Researcher: The target is a 5'-nucleotidase C-terminal domain-containing protein from Vibrio, possibly just one domain of it: DLLDVKVSSTDGKLEGDRGVVRSQQTNLGHLLGEAYRTYELVKADFGVMNSGGVRDSIQAGDITYRDVLTVQPFGNFVTKATMTGKEVKEYLDVVATKSAGSGAYAQLDNITLDVDCDAGSVTITDINGKGFNLDATYTFAVISFSAAGGDDYPVIQVESTQMTDASVLREFFVNNPQISADSYNKNLDNIKYFSNSQAVKGCPATGSSYSTPYALTRMVL

The starting design is a 65-residue minibinder: MEEIFKQMIQAVIDGDKERFDELSKQIDFPEYLEFLAQLQEQAKTFTKKQFENYIRIMNAQQDKQ

Predicted structure:
Amino acid sequence: DLLDVKVSSTDGKLEGDRGVVRSQQTNLGHLLGEAYRTYELVKADFGVMNSGGVRDSIQAGDITYRDVLTVQPFGNFVTKATMTGKEVKEYLDVVATKSAGSGAYAQLDNITLDVDCDAGSVTITDINGKGFNLDATYTFAVISFSAAGGDDYPVIQVESTQMTDASVLREFFVNNPQISADSYNKNLDNIKYFSNSQAVKGCPATGSSYSTPYALTRMVL
Amino acid sequence: MEEIFKQMIQAVIDGDKERFDELSKQIDFPEYLEFLAQLQEQAKTFTKKQFENYIRIMNAQQDKQ
């Protein structure tokens, strides 16, 4: 009953189905990025969300606390990374090239880039309307699982909010009681993937998955 | 049902991953969401050590799924 409390509504589906969210940028993936990067203790330029952490879609209509917990059930903390443009490029060369179909496939909100899947590299043209400069400083929101090396993302230094992903998402929905699903569809093509000079929705799988134990990243309170 | 959630929360507080895993097998997904809401409410008052235990246990859950 506590979980059935309405926190928001959406006029269209927020796409998080496993086969879709792991294979393309989706409005729910980008909504999560916005929720985390705009959170008052974060205020970051862009958002990174591993698709495996998005655990369901939200259907058109009322959004409940149950929906929030269903989408974000792992209790990760929302964190903030600070990097130079060079460091961001090096990070995204790894993260943005993770294979489609994998939980490691990244949802990338409020950033514009091309991914060369064959070269394994990105070309960034804009972050948060600021353009892109290798020597500038940028910030991004990322959950603690990914910051600690989950899904073989690079282990990075972050400042933790000590607020869980579901708690931050709930607050975002409370503050945004009527979601326009289409507003989160408008920038999905800001992330453009290319394989063999052909446009694709994510980099094709090239081999077997690799899984490595990771060390717990220090959390800043 | 409430008793099992209390035991699961205590396992998180103690950092007892084995006990947590045993208990979590006894509940379904809707029940897990109810547990998660209670855990997150109690986490507001966790000590630093309890937060470290929480992170370790919850990261292990995500690695399995």
């Amino acid at each position: 009953d506590l979980l059935d409390v309405k926190v928001s509504s959406t006029d269209g589906k927020l796409e998080g189905d496993r086969g879709v969210v792991r294979s393309q940028q989706t409005n729910l993936g980008h909504l999560l990025g916005e929720a985390y990067r705009t959170y008052e203790l974060v205020k970051a330029d862009f958002g990174v969300m591993n698709s495996g952490g998005v655990r369901d879609s939200i259907q058109a209509g009322d959004i409940t606390y149950r929906d929030v917990l269903t989408v974000q059930p792992f209790g990760n903390f929302v964190t903030k990374a600070t990097m130079t443009g060079k460091e961001v490029k090096e990070y995204l060369d790894v993260v943005a090239t993770k294979s489609a179909g994998s939980g490691a496939y990244a949802q990338l909100d409020n950033i514009t880039l091309d991914v060369d899947c064959d070269a394994g590299s990105v070309t960034i043209t804009d972050i948060n309307g600021k353009g892109f400069n290798l020597d500038a400083t940028y910030t991004f929101a990322v959950i603690s699982f990914s910051a600690a090396g989950g899904d073989d993302y690079p282990v990075i230094q972050v400042e933790s909010t000590q607020m869980t992903d579901a708690s931050v998402l709930r607050e975002f929905f409370v503050n945004n009681p009527q979601i326009s699903a289409d507003s989160y569809n408008k920038n999905l093509d800001n992330i453009k993937y290319f394989s063999n000079s052909q446009a694709v929705k994510g980099c094709p799988a090239t081999g077997s998955s690799y899984s490595t134990p990771y060390a717990l990243t220090r959390m800043v309170l | 049902m409430e008793e099992i959630f209390k035991q699961m929360i205590q396992a998180v507080i103690d950092g007892d991953k084995e006990r947590f895993d045993e208990l979590s097998k006894q509940i379904d997904f809707p029940e897990y969401l109810e547990f998660l809401a209670q855990l997150q409410e109690q986490a507001k008052t966790f000590t630093k050590k309890q937060f470290e235990n929480y992170i370790r246990i919850m990261n292990a859950q995500q690695d399995k799924q």

How does it sit?

Modeller: Every structure and binding effect here is a computed prediction, not a measurement. Residues are the binder's unless labelled as the target's. On helix 3, Phe29, Leu33, Leu36, Ala37 and Gln40 cover target Tyr65, Leu69, Thr70, Pro73 and Thr164. Helix 4 lies along the target's Phe74 to Phe77 loop, and the tail reaches target Arg55, Asn76 and Phe145. This design is our first reference.

Researcher: Ile55, on helix 4, rests against target Phe77. Is I55Q worth pursuing?

Modeller: No, it is predicted to bind worse, with no reliable placement. A polar amide probably suits that aromatic ring less than a hydrocarbon does.

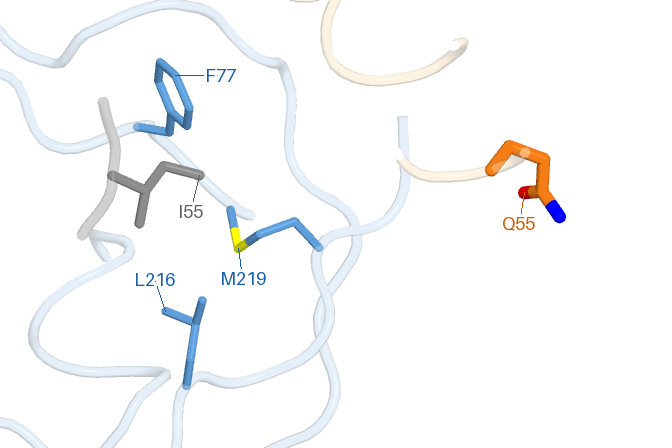
I55Q overlaid on the earlier pose near target Phe77, with the old side chain gray, the new one orange and target residues blue. Only one of the repeated predictions is pictured each time, with dashes for its possible hydrogen bonds; the text follows the consensus of the predictions, so the two can differ.

Researcher: On helix 3, Tyr32 grazes target Pro73, and Glu34 grazes target Leu3. What would you expect from Y32W/E34W?

Modeller: Stronger binding, probably, and this becomes the reference. Trp32 hydrogen-bonds to the target's Pro73 backbone, while Trp34 covers target Leu2 and Leu3. Gln40 gains a hydrogen bond to target Ser167, though Met58 eases off target Phe74. Indole offers both a donor and a broad nonpolar face, so either mutation could help.

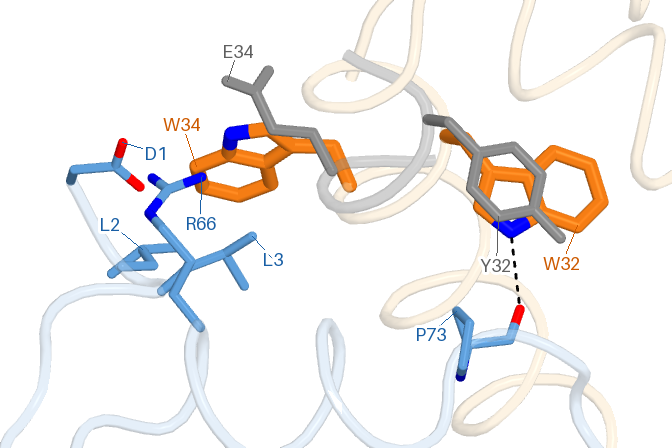
Y32W/E34W with target Leu2, Leu3 and Pro73.

Researcher: Gln61, ending helix 4, brushes target Phe74, and Asp63 in the tail brushes target Phe145. Q61K/D63E: good idea or bad?

Modeller: Neither, really. Predicted binding holds steady and the reference stays. Lys61 finds no lasting partner, and Glu63 leans on target Phe145 without apparent net benefit.

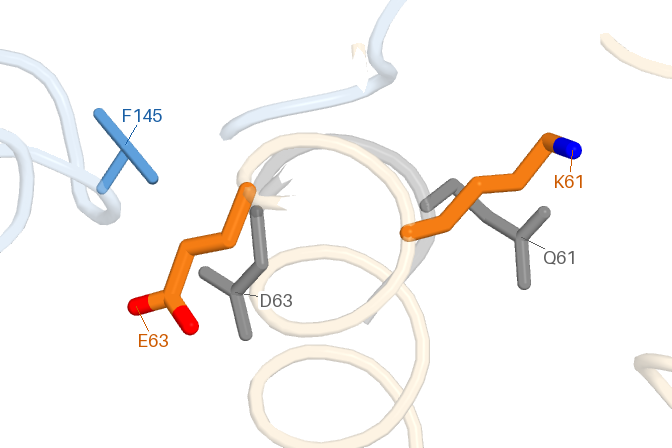
Q61K/D63E beside target Phe145.

Researcher: Leu33 touches target Leu69, and Gln40 hydrogen-bonds to target Thr164 and Ser167. Is L33F/Q40E an upgrade or a downgrade?

Modeller: A large predicted downgrade, with no dependable pose. The ring may crowd the interface, or the charge may be costly to bury; this step cannot separate them.

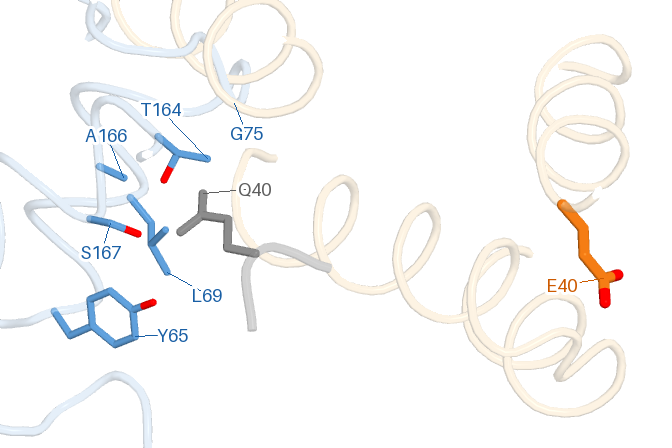
Q40E overlaid on the earlier pose near target Tyr65, Thr164 and Ser167.

Researcher: Leu33 meets target Leu69, while Phe51 on helix 4 meets target Phe77 and Gln162. How would binding shift with L33M/F51I?

Modeller: It would likely weaken. The binder moves: Met33 touches target Leu69 and Pro73, and Asn59 reaches target Phe145, but Ile51 loses steady contact and Gln65 leaves target Phe74. The lost packing at 51 is a plausible cause, though not an isolated one.

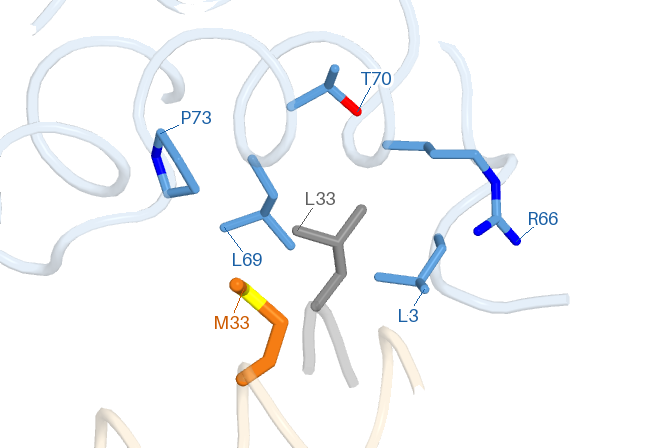
L33M with target Leu69, Thr70 and Pro73.

Researcher: Leu36 nestles against target Leu69 and Pro73. Does L36P compromise recognition?

Modeller: Yes, severely in the prediction, which finds no convincing pose. Proline lacks the backbone NH a helix needs, so it probably distorts helix 3 besides removing leucine's packing.

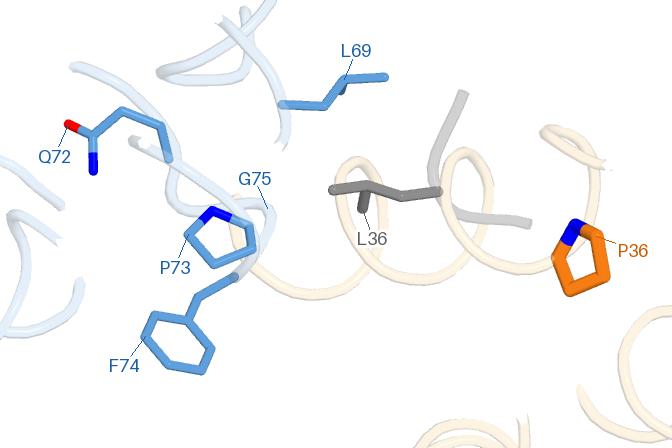
L36P overlaid on the earlier pose near target Leu69 and Pro73.

Researcher: Trp32 bonds to the backbone of target Pro73. Is W32I worth pursuing?

Modeller: No, predicted binding is far worse and the placement is uncertain. Isoleucine is smaller and has no side-chain donor, which suggests that being hydrophobic is not enough here.

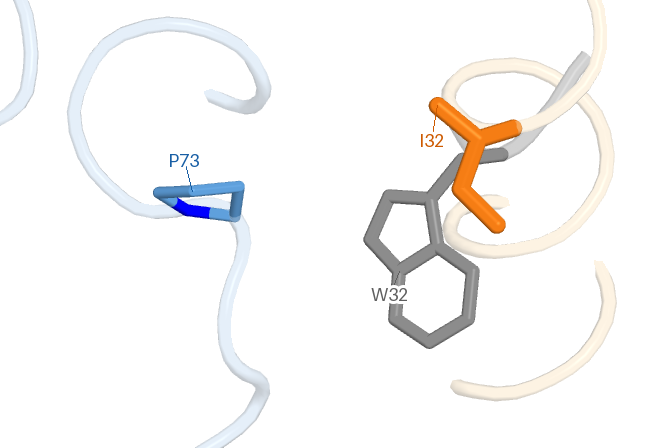
W32I beside target Pro73.

Researcher: Leu36 contacts target Leu69 and Pro73. Tyr54, on helix 4, lies against target Gly75 and Phe77 and hydrogen-bonds to that glycine's backbone. What would you expect from L36H/Y54I?

Modeller: Much weaker binding, most likely, with no settled pose. Histidine brings polarity to a nonpolar patch, and isoleucine lacks tyrosine's ring and hydroxyl. Either could be responsible.

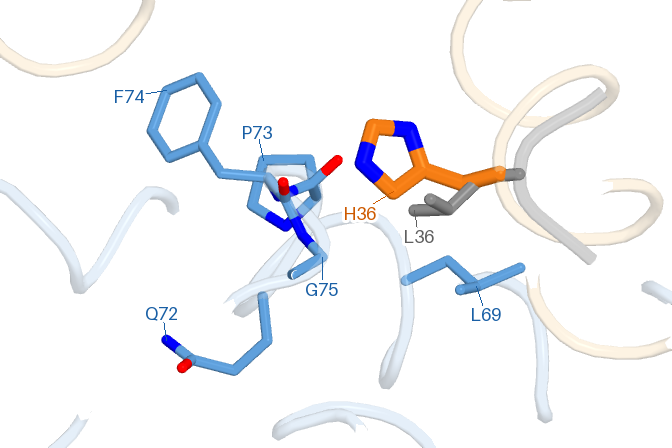
L36H with target Leu69, Pro73 and Gly75.

Researcher: Take Leu36, on target Leu69 and Pro73, together with Gln40, bonded to target Thr164 and Ser167. L36F/Q40E: good idea or bad?

Modeller: Bad; predicted binding drops sharply. Yet Phe36 adds target Gly75 and Ala166, and Glu40 adds a hydrogen bond to target Tyr65. Tyr54 now touches target Thr164 but loses its bond to target Gly75. That loss, or a buried charge, may outweigh the extra contacts.

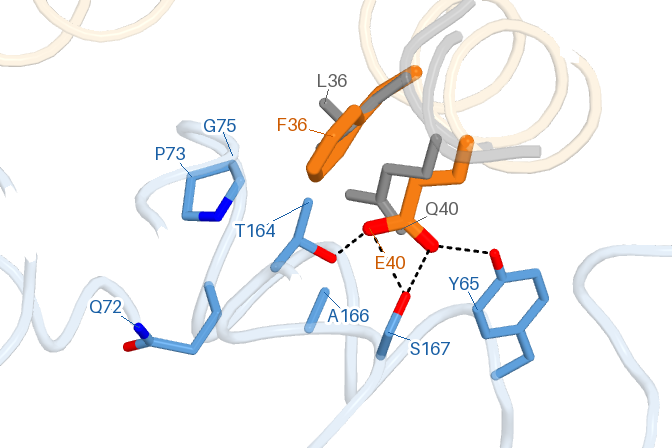
L36F/Q40E with target Tyr65, Pro73, Gly75, Thr164, Ala166 and Ser167.

Researcher: Tyr54 bonds to target Gly75. In the tail, Gln62 touches target Phe74 and Phe145 and hydrogen-bonds to target Asn76. Is Y54K/Q62M an upgrade or a downgrade?

Modeller: A steep downgrade in the model, leaving no trustworthy pose. Lysine replaces a packed ring with a flexible, charged chain, and methionine lacks glutamine's amide. Both may hurt.

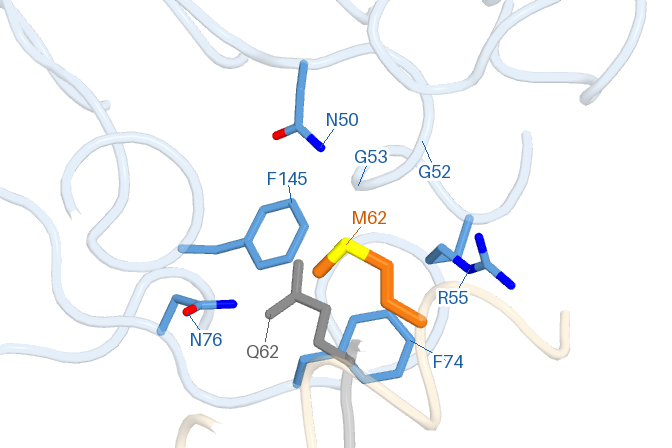
Q62M with target Phe74, Asn76 and Phe145.

Researcher: Gln40 bonds to target Thr164 and Ser167, and Gln62 to target Asn76. How would binding shift with Q40E/Q62R?

Modeller: It would likely weaken. Glu40 keeps those contacts, but Arg62 retains only target Phe145, and Tyr54 again loses its bond to target Gly75. Arginine may fit poorly, although every variant carrying Glu40 has also fared worse.

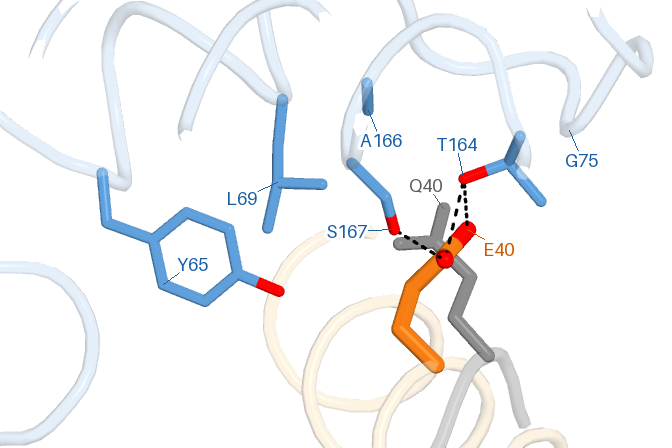
Q40E with target Tyr65, Thr164 and Ser167.

Researcher: Does Q62L alone, replacing the glutamine that meets target Phe74, Asn76 and Phe145, compromise recognition?

Modeller: Yes, predicted recognition suffers badly, and no clear pose emerges. Despite the aromatic neighbours, this site seems to need an amide that can bond to target Asn76.

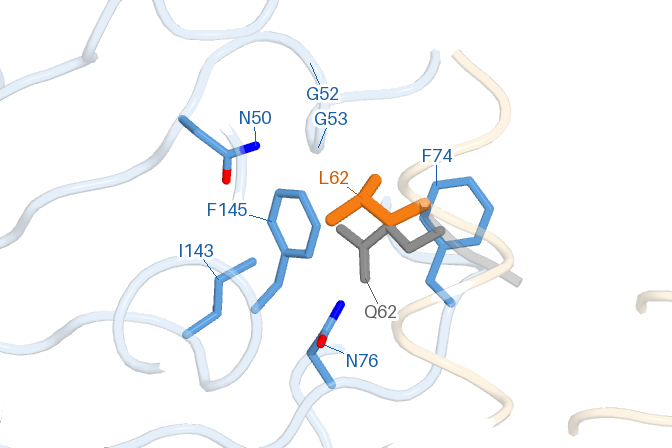
Q62L with target Phe74, Asn76 and Phe145.

Researcher: With Leu33 on target Leu69 and Gln62 bonded to target Asn76, is L33W/Q62L worth pursuing?

Modeller: No, it is predicted to bind far worse, without a reliable placement. Q62L does that by itself, so we learn little about Trp33.

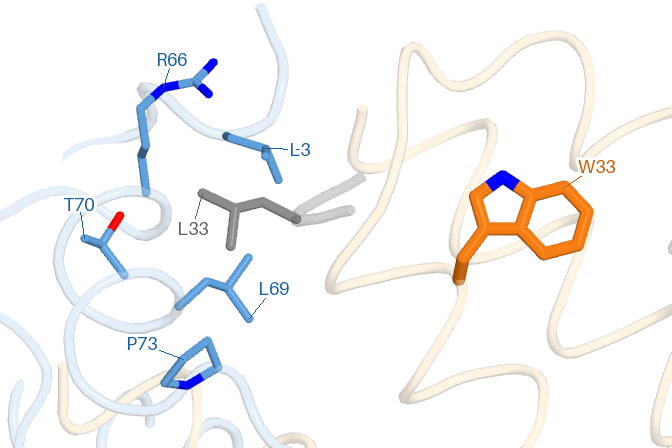
L33W overlaid on the earlier pose near target Leu69, Thr70 and Pro73.

Researcher: Met58 and Gln61, on helix 4, both just skim target Phe74. What would you expect from M58I/Q61L?

Modeller: Much weaker binding, probably, with the pose unresolved. Such faint original contacts do not explain so large a loss.

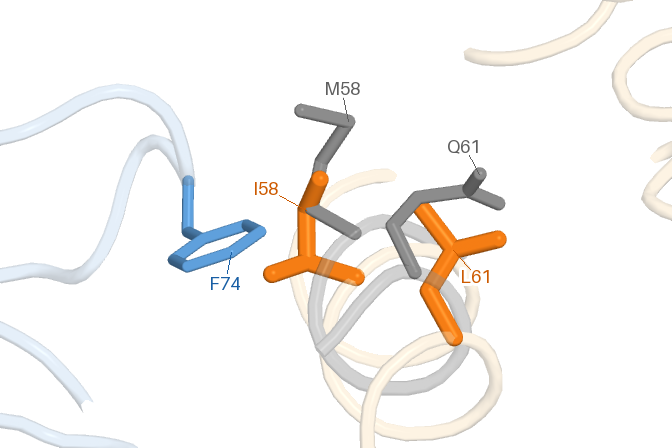
M58I/Q61L overlaid on the earlier pose near target Phe74.

Researcher: Ala43, on helix 3, has no stable target contact, and Asp63 brushes target Phe145. A43S/D63P: good idea or bad?

Modeller: Good; predicted affinity rises, making this the reference. Ser43 still has no steady partner, while Pro63 settles against target Phe74. Gln65 moves from that ring to target Gly103, and Gln40 loses its bond to target Ser167. Proline may usefully stiffen the tail, but its effect is not separated from serine's.

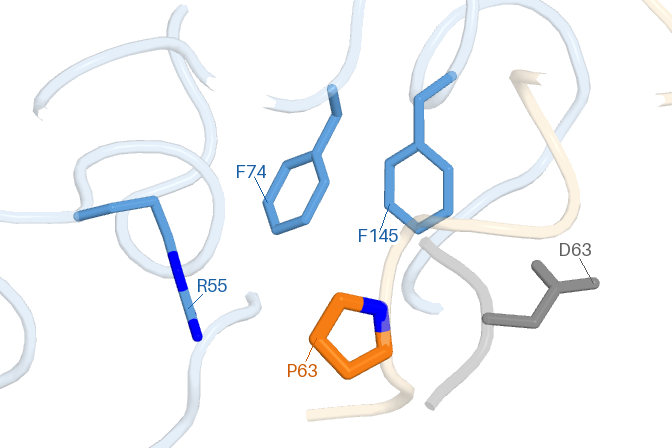
D63P with target Arg55, Phe74 and Phe145.

Researcher: Phe51 now rests on target Phe77. Is F51L an upgrade or a downgrade?

Modeller: A predicted upgrade, and the new reference. Leu51 touches target Phe77 and Gln162, and Gln40 regains its bond to target Ser167. Shape probably matters: leucine is slimmer than phenylalanine, and it branches farther from the backbone than the isoleucine that lost contact earlier.

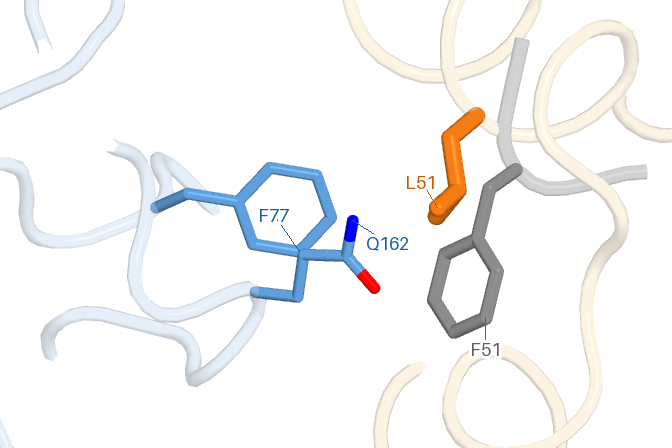
F51L with target Phe77 and Gln162.

Researcher: Met58 skims target Phe74, while Gln62 touches target Phe74 and Phe145 and bonds to target Asn76. How would binding shift with M58Y/Q62I?

Modeller: It would likely weaken greatly, with no credible pose. Losing the amide at 62 could suffice, as with leucine, so Tyr58's share is unknown.

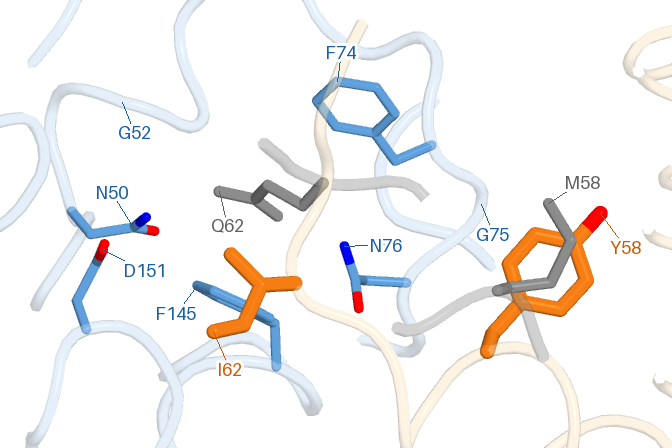
M58Y/Q62I with target Phe74, Asn76 and Phe145.

Researcher: Gln65 touches and hydrogen-bonds to target Asp151 and the backbone of target Gly103. Does Q65N compromise recognition?

Modeller: No, predicted recognition is about the same, and the reference stays. Asn65 bonds to target Ser102 and, through a backbone hydrogen bond, to target Asp151. The chain end seems able to trade polar partners.

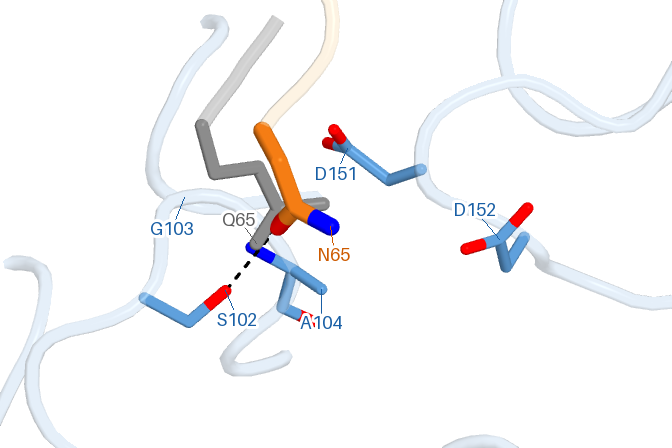
Q65N with target Ser102, Gly103 and Asp151.

Researcher: Which design is best overall?

Modeller: The one carrying Y32W/E34W/A43S/F51L/D63P, predicted to bind far better than the start, with a confidently modelled interface: MEEIFKQMIQAVIDGDKERFDELSKQIDFPEWLWFLAQLQEQSKTFTKKQLENYIRIMNAQQPKQ

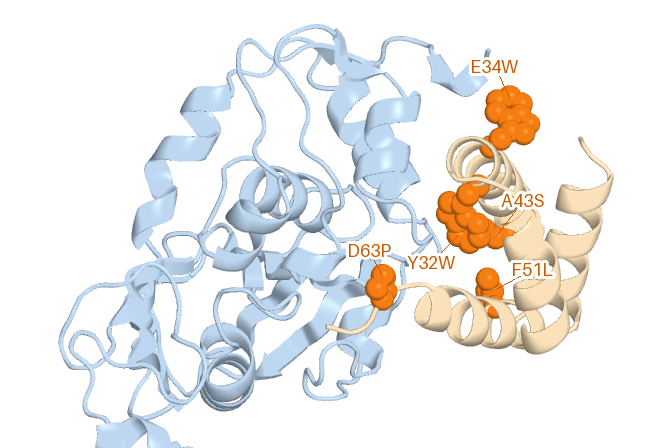
The final complex, with the target pale blue, the binder pale orange and the changed side chains as orange spheres.

Researcher: So what does this target want from a binder?

Modeller: The predictions favor fitted nonpolar packing alongside specific hydrogen bonds. On helix 3, that means Trp32 bonding to the target's Pro73 backbone, Trp34 over the target's N-terminal leucines, Leu33 and Leu36 against target Leu69, and neutral Gln40 by target Thr164 and Ser167. On helix 4, Leu51, Tyr54 and Ile55 surround target Phe77, with the tyrosine bonding to target Gly75. In the tail, they favor Gln62 for target Asn76 and Pro63 against target Phe74, while position 65 accepts either amide.

The clearest things to avoid are isoleucine at 32, proline at 36, glutamine at 55 and a hydrophobic replacement for Gln62. Rings at 33 or 36, glutamate at 40, and replacing Tyr54 or Met58 also look unfavorable, though that evidence comes only from paired mutations.